Substitutions in a minibinder against an Hsp90 activator domain protein

The target was the Activator of Hsp90 ATPase AHSA1-like N-terminal domain-containing protein from the Elliptochloris clade.

Target sequence: MPAPVSQPGRLRWRPAMAKWEERDKRWIVEDRQDGVNVNAWHWQETSRLAWSRQRLADLLTGLTAELDPALGQARVTGVKDLTGEAYVTVRKGNKKLAVYDLTLVLSWAGRWQIDGKEVKGEIRVAEFALANEPEEYEFTCTADASSGSTDAQANLREAMAAQRGKLYTLLAQYVAELGQL

Starting binder: PSALERRLERLLRHLRKIIRKSRELREELAAGAPGRRRGGKPSRFTEAEYRLIIEYYEWKSRELRAEIAALQ

Here is the predicted structure of the unmutated complex.
């Protein structure tokens, strides 16, 4: 096996492939920059990842499961992680584009009133990206197996997962605001 | 794996993703997406928006390729 690919040695520090992973170098040819401009002059990017972390925390913290209070309560407690790219970019001629390709991890917590147990968990939204429709985002809601009881975990996880639609509405608000920066 | 190796691996994953997304959008545009429902849903972008996003991704792929090459 090619070395795994690249041999564990130094060869793999060089992207010898590809042009690399691409056996066919048509990637470069497809675009065929015929002696034109330097790429940096074409687009200028400003990273908004730090702003994005704060804004998503502001929008999403406190998102609450719809659950009979006699049975329990659960809500998003904060943004645990946000990775990927979020840029505001400007093309020559002042065309502006907000570009994002993010994986978002939220923390949630709740209490199951039947047994008084508290549960913690995560919501993960991957493929949160400009070129994807919300139906293409990868949504996962989990409960920490070490927290609470089996029943508390299952019921609170289900209640939190049911907030997917509200969550996606708030993500759309974030996207609109990113585009106005 | 070294810091350099991790950096290269991230750049390669990023480049591959950008190329895939660009291809997907080009295929949608070629299939007539602006004015055509996909799975019963309206197209989410106008033709001008499709072209602008594709142009950005193609530029980004060139930037990533250059960055990868500079680490050699």
């Amino acid at each position: 096996m090619p070395a795994p690919v690249s041999q564990p040695g130094r060869l793999r520090w060089r992207p010898a492939m590809a042009k690399w992973e691409e056996r066919d170098k048509r990637w470069i040819v497809e675009d065929r920059q015929d002696g034109v401009n330097v790429n940096a002059w074409h687009w200028q990017e400003t990273s908004r990842l730090a702003w994005s972390r704060q804004r998503l925390a502001d929008l999403l913290t406190g998102l609450t499961a719809e659950l009979d209070p006699a049975l329990g309560q659960a809500r998003v407690t904060g943004v645990k992680d946000l990775t990927g790219e979020a840029y505001v970019t400007v093309r020559k001629g002042n065309k502006k584009l907000a570009v994002y390709d993010l994986t978002l991890v939220l923390s949630w917590a709740g209490r199951w009133q039947i047994d008084g147990k508290e549960v913690k968990g995560e919501i993960r939204v991957a493929e949160f990206a400009l070129a994807n429709e919300p139906e293409e985002y990868e949504f996962t809601c989990t409960a920490d197996a070490s927290s609470g009881s089996t029943d508390a975990q299952a019921n609170l996880r289900e209640a939190m997962a049911a907030q997917r639609g509200k969550l996606y509405t708030l993500l759309a608000q974030y996207v609109a605001e990113l585009g106005q920066l | 794996p070294s810091a350099l190796e991790r950096r290269l691996e991230r750049l390669l994953r990023h480049l591959r993703k950008i190329i895939r997304k660009s291809r997907e959008l080009r295929e949608e545009l070629a299939a007539g997406a602006p004015g055509r429902r996909r799975g019963g849903k309206p197209s989410r972008f106008t033709e001008a928006e499709y072209r602008l996003i594709i142009e950005y991704y193609e530029w980004k792929s060139r930037e990533l390729r250059a960055e990868i090459a500079a680490l050699q």

All structures and outcomes here were computed from models of the binding interface, and none was measured.

Predicted binding after K41R+R44M+R65F was about the same as for the reference, meaning the best design so far, here the starting binder. In the binder's loop, Arg41 kept the salt bridge to target Glu135. Binder Arg44 had hydrogen-bonded to the backbone of target Ala131 and paired with Glu133, whereas methionine only rested against Glu133. In helix 2, the new Phe65 reached target Trp20 and Ile28 as the pose shifted, so gains may have offset losses. Nothing was kept.

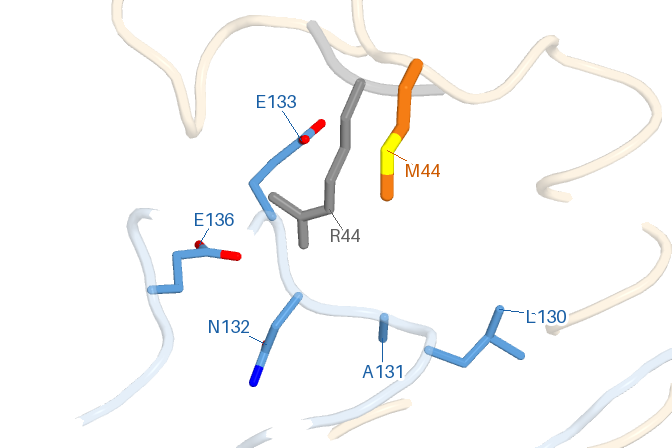
R44M near target Ala131, Asn132 and Glu133, with the old side chain gray, the new one orange and target residues blue. These views use one predicted model apiece and draw its polar contacts as dashes; the description keeps to bonds found in a majority of the models.

The next step tried I53Y+R62K, both in helix 2, and modelled binding dropped. Binder Ile53 had sat against target Leu97 and Leu130, while Arg62 only grazed target Asn39. The variant could not be placed reliably, so its contacts were unknown, and it was discarded. A larger, more polar tyrosine may have fitted that hydrophobic patch poorly, though neither substitution was tested alone.

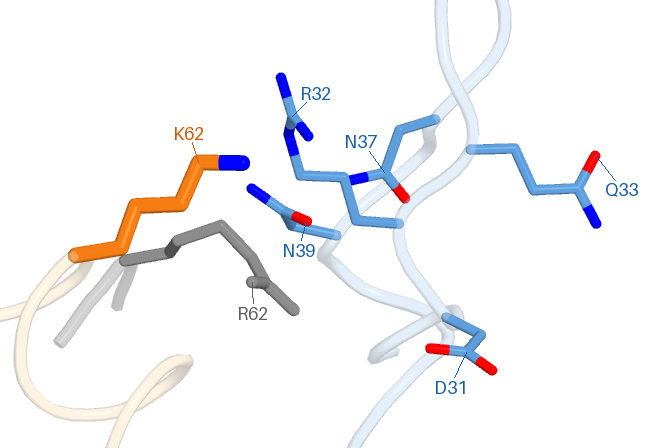
R62K with target Gln33, Asn37 and Asn39.

Basically, R20K+R65A+A69K pushed predicted binding nowhere. Binder positions 20 and 65 had no lasting contact before or after, and Lys69 lost the faint touch that alanine had made with target Pro15. These positions seemed peripheral, and the reference stayed.

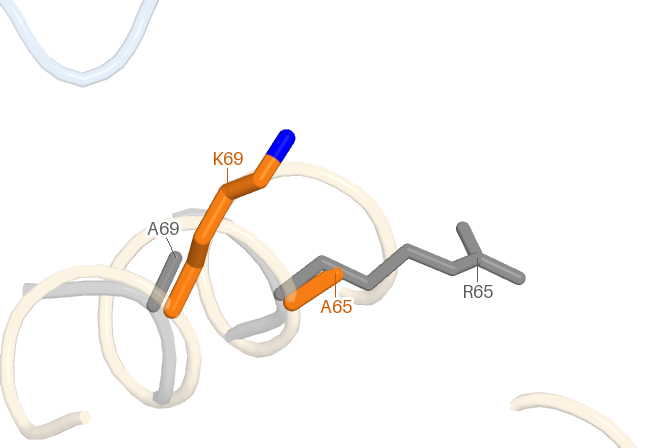
A69K and R65A, with the old binder laid onto the new pose and no target residue close enough to draw.

Computed binding after F45M+Q72W was essentially unchanged. Binder loop residue 45 only skimmed the target around Leu130, whether phenylalanine or methionine. At the binder's C-terminus, Gln72 had leaned on target Arg14 and Pro15, and tryptophan leaned on Leu11 instead. The binder's loop also traded its hydrogen bond to target Ala131 for others to Glu133. It looked like an even exchange, and neither substitution was kept.

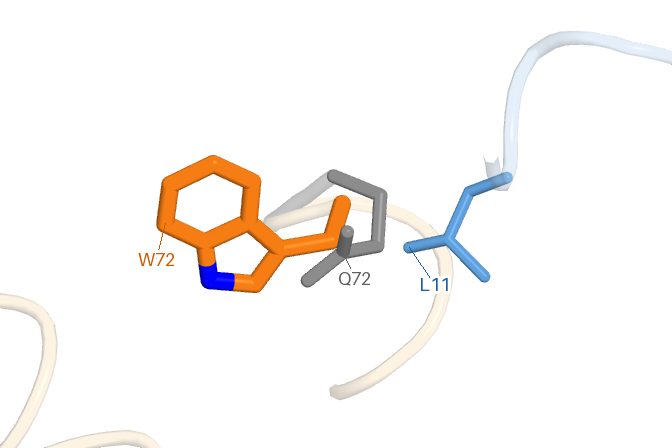
Q72W beside target Leu11, with the old binder laid onto the new pose.

With L12R+H14R tried in helix 1, binding held steady, per the model. Binder position 12 stayed off the target. Arg14 lay against target Glu85 as histidine had, and added a salt bridge to it. Other salt bridges appeared as the pose shifted, but charge pairs near water often yield little, which may be why they brought no clear gain. The starting binder remained the reference.

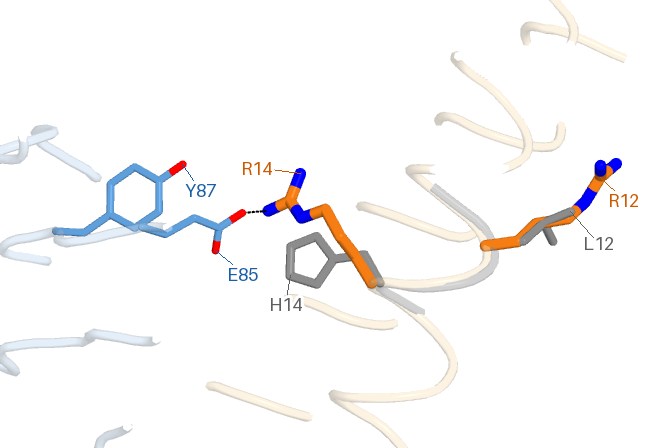
H14R and L12R with target Glu85 and Tyr87, the old binder laid onto the new pose.

R10Y+K21W pushed predicted binding sharply upward. In helix 1, Arg10 had lacked a stable partner, while Tyr10 hydrogen-bonded to target Glu85. Binder Lys21 had rested on target Ala131 alone, whereas Trp21 spread across target Asp101, Ala129 and Ala131 and hydrogen-bonded to Asn132. Small alanine side chains leave room for a broad ring, so the indole plausibly covered surface that a thin, flexible lysine could not. This step could not divide the credit between the substitutions. Both were carried forward in the new reference.

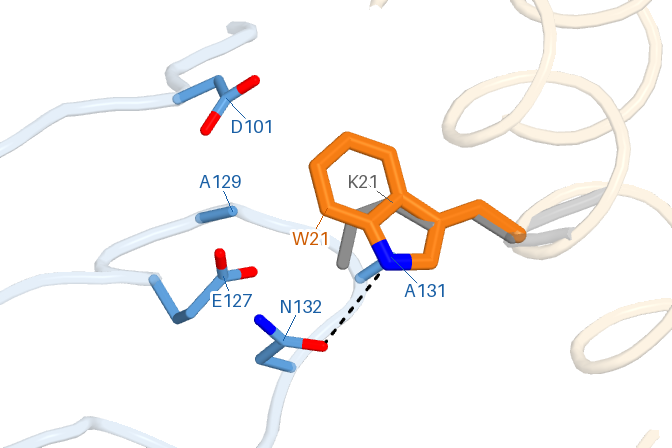
K21W with target Asp101, Ala129, Ala131 and Asn132, the old binder laid onto the new pose.

Binding after K17E+E55R was predicted to be far weaker. In helix 1, Lys17 had formed a salt bridge with target Asp101. In helix 2, Glu55 had formed one with target Arg91 and lain against Trp41. Reversing both charges would put acid beside acid and base beside base, a likely reason that no dependable pose emerged. Either reversal could have done most of the damage, and both were dropped.

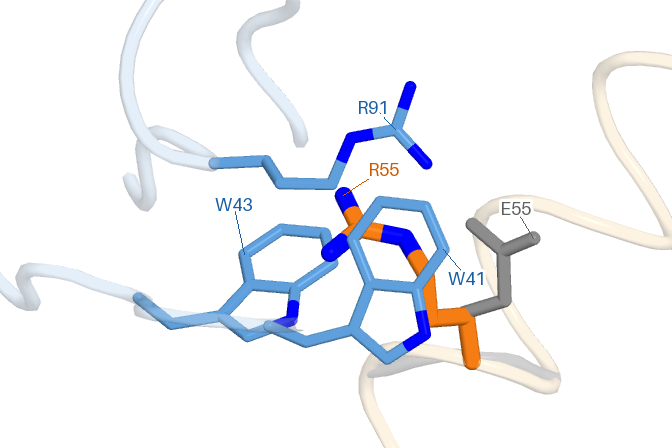
E55R with target Trp41, Trp43 and Arg91, the variant laid onto the earlier design's pose.

Next came E49R+E63Q, and modelled binding held level. Neither helix 2 glutamate had a consistent contact. Afterwards Arg49 just brushed target Leu97, and binder Gln63 remained free. Losing these negative charges seemed to matter little, and the reference was unchanged.

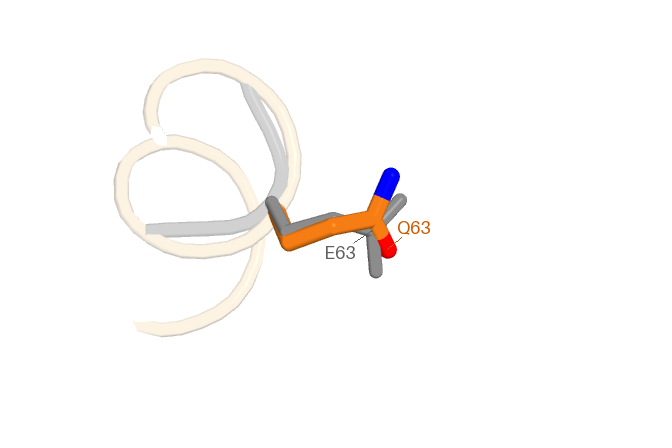
E63Q, with the old binder laid onto the new pose and no target residue near enough to show.

In effect, L52D+E63A left predicted binding where it was. In helix 2, Leu52 had nestled against target Trp43 and Lys95. Aspartate gave up the tryptophan contact but formed salt bridges with target Arg91 and Lys95, while binder position 63 still made no steady contact. With both aromatic and basic neighbours, this site apparently accepted either a hydrophobic or an acidic side chain. The pair was not adopted.

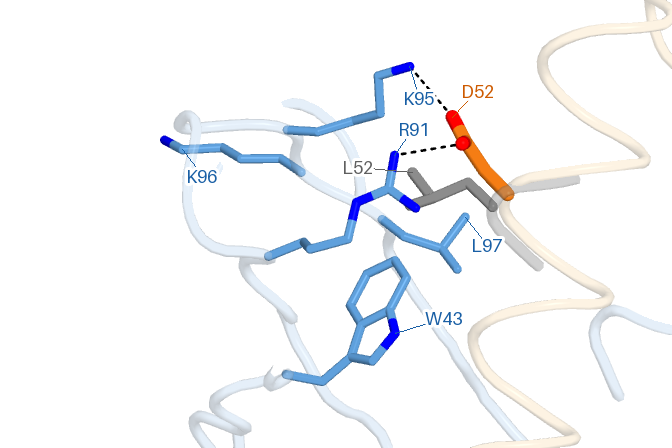
L52D among target Trp43, Arg91 and Lys95.

Modelled binding after Y57V+L64D was much weaker. In helix 2, Tyr57 had packed against target Ala131, a contact the shorter valine lost, and the binder took a different pose. Binder position 64 engaged the target in neither form. The missing ring was a plausible cause, but valine and aspartate are also poor helix formers and may have unsettled the helix. The reference stood.

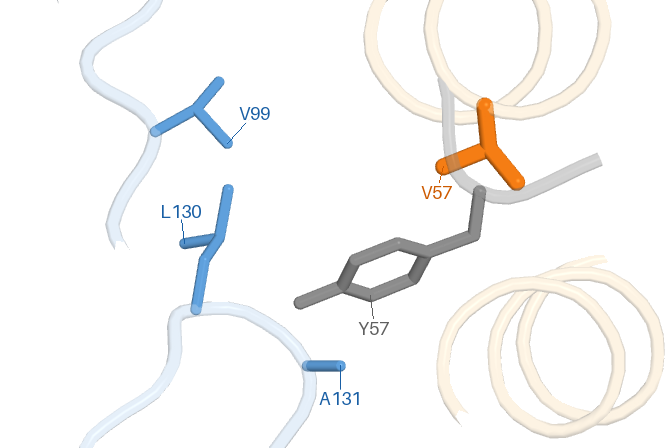
Y57V with target Val99, Leu130 and Ala131.

The following step tried R38Q+R44A+L64F, and binding fell, according to the model. In the binder's loop, Arg38 had paired with target Glu133, and Arg44 had lain against that glutamate while hydrogen-bonding to the target's Ala131 backbone. Glutamine and alanine kept none of this, and binder Phe64 found no partner. Replacing Arg44 had been tolerated earlier, when methionine still touched target Glu133 and other contacts formed. Here, stripping both arginines without compensation probably loosened the hold on this acidic target loop. The variant was set aside.

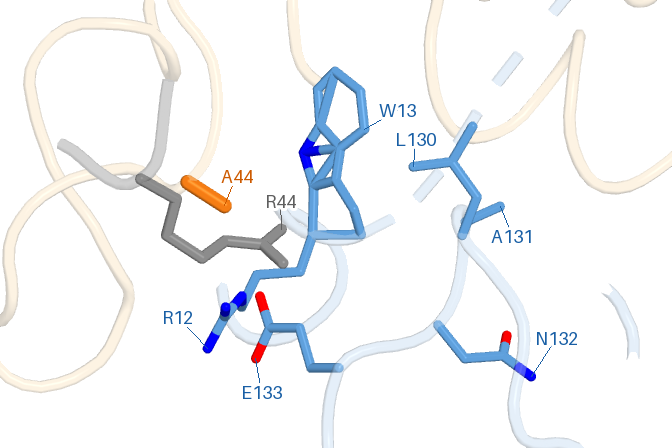
R44A near target Ala131, Asn132 and Glu133.

Basically, K17M+Y57Q drove predicted binding steeply downward. Binder Met17 lay against target Asp101 and Ala131 but could not replace lysine's salt bridge. Binder Gln57 lost tyrosine's contact with target Ala131, and the pose changed. Positions 17 and 57 of the binder had each now featured in another large loss, suggesting that both mattered, although neither was changed alone. The reference kept its lysine and tyrosine.

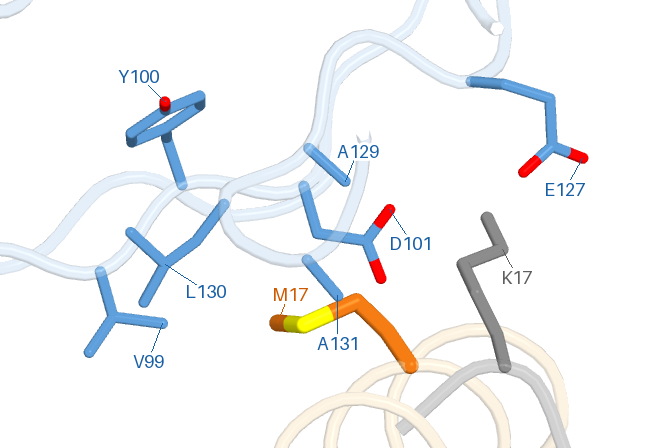
K17M with target Asp101, Glu127 and Ala131.

Computed binding after F45W+E49R+E55D was stronger. In helix 2, Asp55 kept the salt bridge to target Arg91 and exchanged glutamate's packing against target Trp41 for hydrogen bonds to His42 and Trp43. Binder Trp45 touched target Leu130 more lightly than phenylalanine had in the reference, and Arg49 again only brushed target Leu97. The shorter acid seemed the likeliest contributor, perhaps by holding its carboxylate where it could serve several partners, but no variant isolated it. All three substitutions entered the reference.

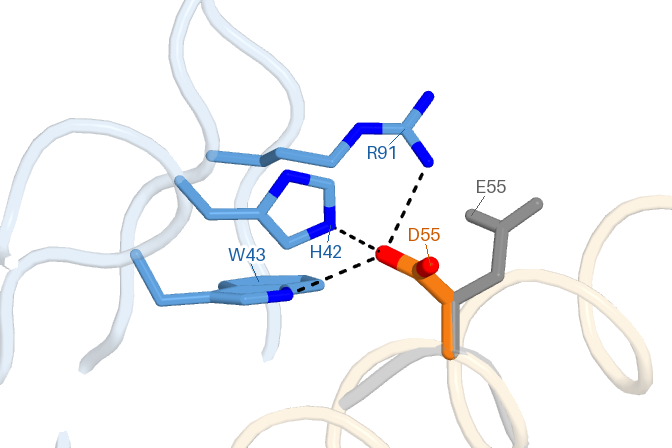
E55D with target His42, Trp43 and Arg91, the old binder laid onto the new pose.

When E27A+E63Q was tried, modelled binding stayed about level. Position 27 in helix 1 had no lasting contact either way, and binder Gln63 lost only glancing contacts with target Asn37 and Asn39. Little changed at the interface, and neither substitution was retained.

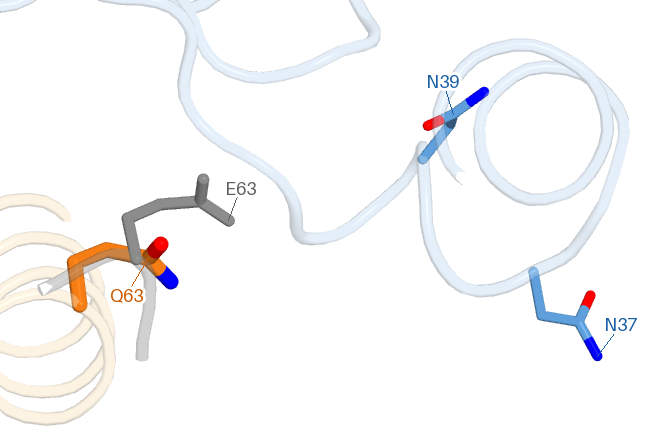
E63Q near target Asn37 and Asn39.

W21K+A48D sent predicted binding a long way down. Binder Lys21 formed a salt bridge with target Asp101 and still touched Ala131, but lacked tryptophan's wider coverage, including target Ala129. As the pose shifted, binder Arg44 also lost its hold on target Ala131 and Glu133. Position 48 in helix 2 had no stable contact as either residue, though an indirect cost from aspartate remained possible. Since binder Tyr10 was still present, the result supported Trp21 as a major source of the earlier gain. The variant was rejected.

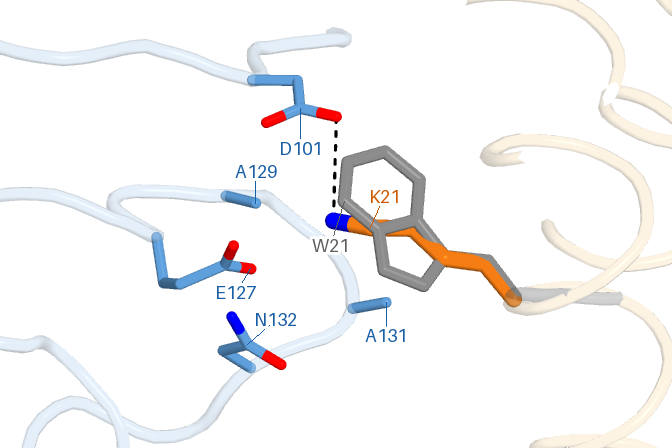
W21K with target Asp101, Ala129 and Ala131, the old binder laid onto the new pose.

Expected binding after E27A+P34A was about the same. Neither binder position, 27 in helix 1 or 34 in the loop, engaged the target before or after. Binder Trp21 regained a hydrogen bond to target Asn132 without clear benefit, and the reference stayed.

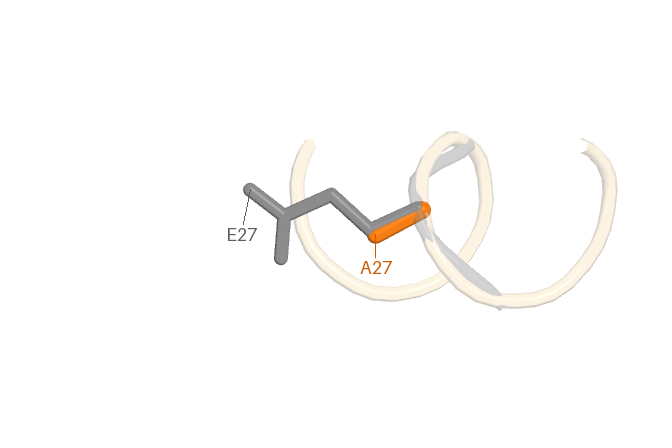
E27A, with the old binder laid onto the new pose and no target residue within drawing range.

The best design overall carried R10Y+K21W+F45W+E49R+E55D. It was predicted to bind far better than the starting binder, with a confidently modelled interface.

Final binder: PSALERRLEYLLRHLRKIIRWSRELREELAAGAPGRRRGGKPSRWTEARYRLIIDYYEWKSRELRAEIAALQ

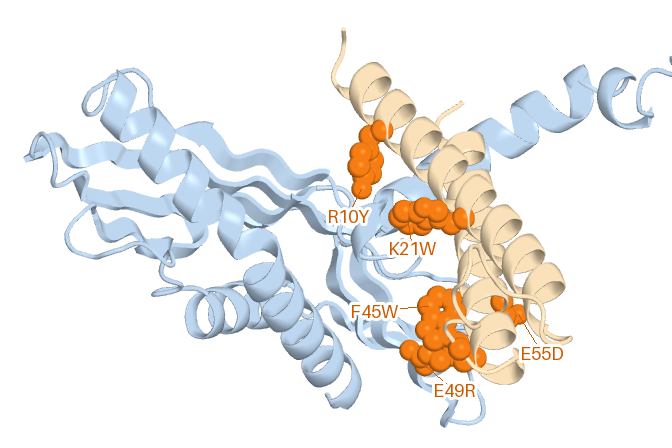
The whole final complex, with the target pale blue, the binder pale orange and side chains that differ from the start as orange spheres.

On the binder's helix 1, the predictions favored a broad aromatic at position 21 over target Asp101, Ala129 and Ala131, and a positive charge at 17 facing target Asp101. Binder Tyr10 added a hydrogen bond to target Glu85, of uncertain individual worth. On helix 2, they favored an acid at 55, probably best as aspartate, beside target His42, Trp43 and Arg91, along with an aliphatic residue at 53 against target Leu97 and Leu130, and tyrosine at 57 against target Ala131. Binder position 52 took either leucine or aspartate. Binder Tyr56 and Trp59 lay on the target's strands around Trp43 and Glu45, and binder Lys60 paired with that glutamate, but these three were never varied. In the binder's loop, arginines at 38 and 44 suited the target's Ala131 to Glu133 stretch.

The predictions disfavored variants that reversed the charges at binder positions 17 and 55, removed the rings at 21 or 57, put tyrosine at 53, or stripped both of those loop arginines. Extra peripheral salt bridges brought no clear gain. Because every step combined substitutions, these preferences for single positions remained inferences.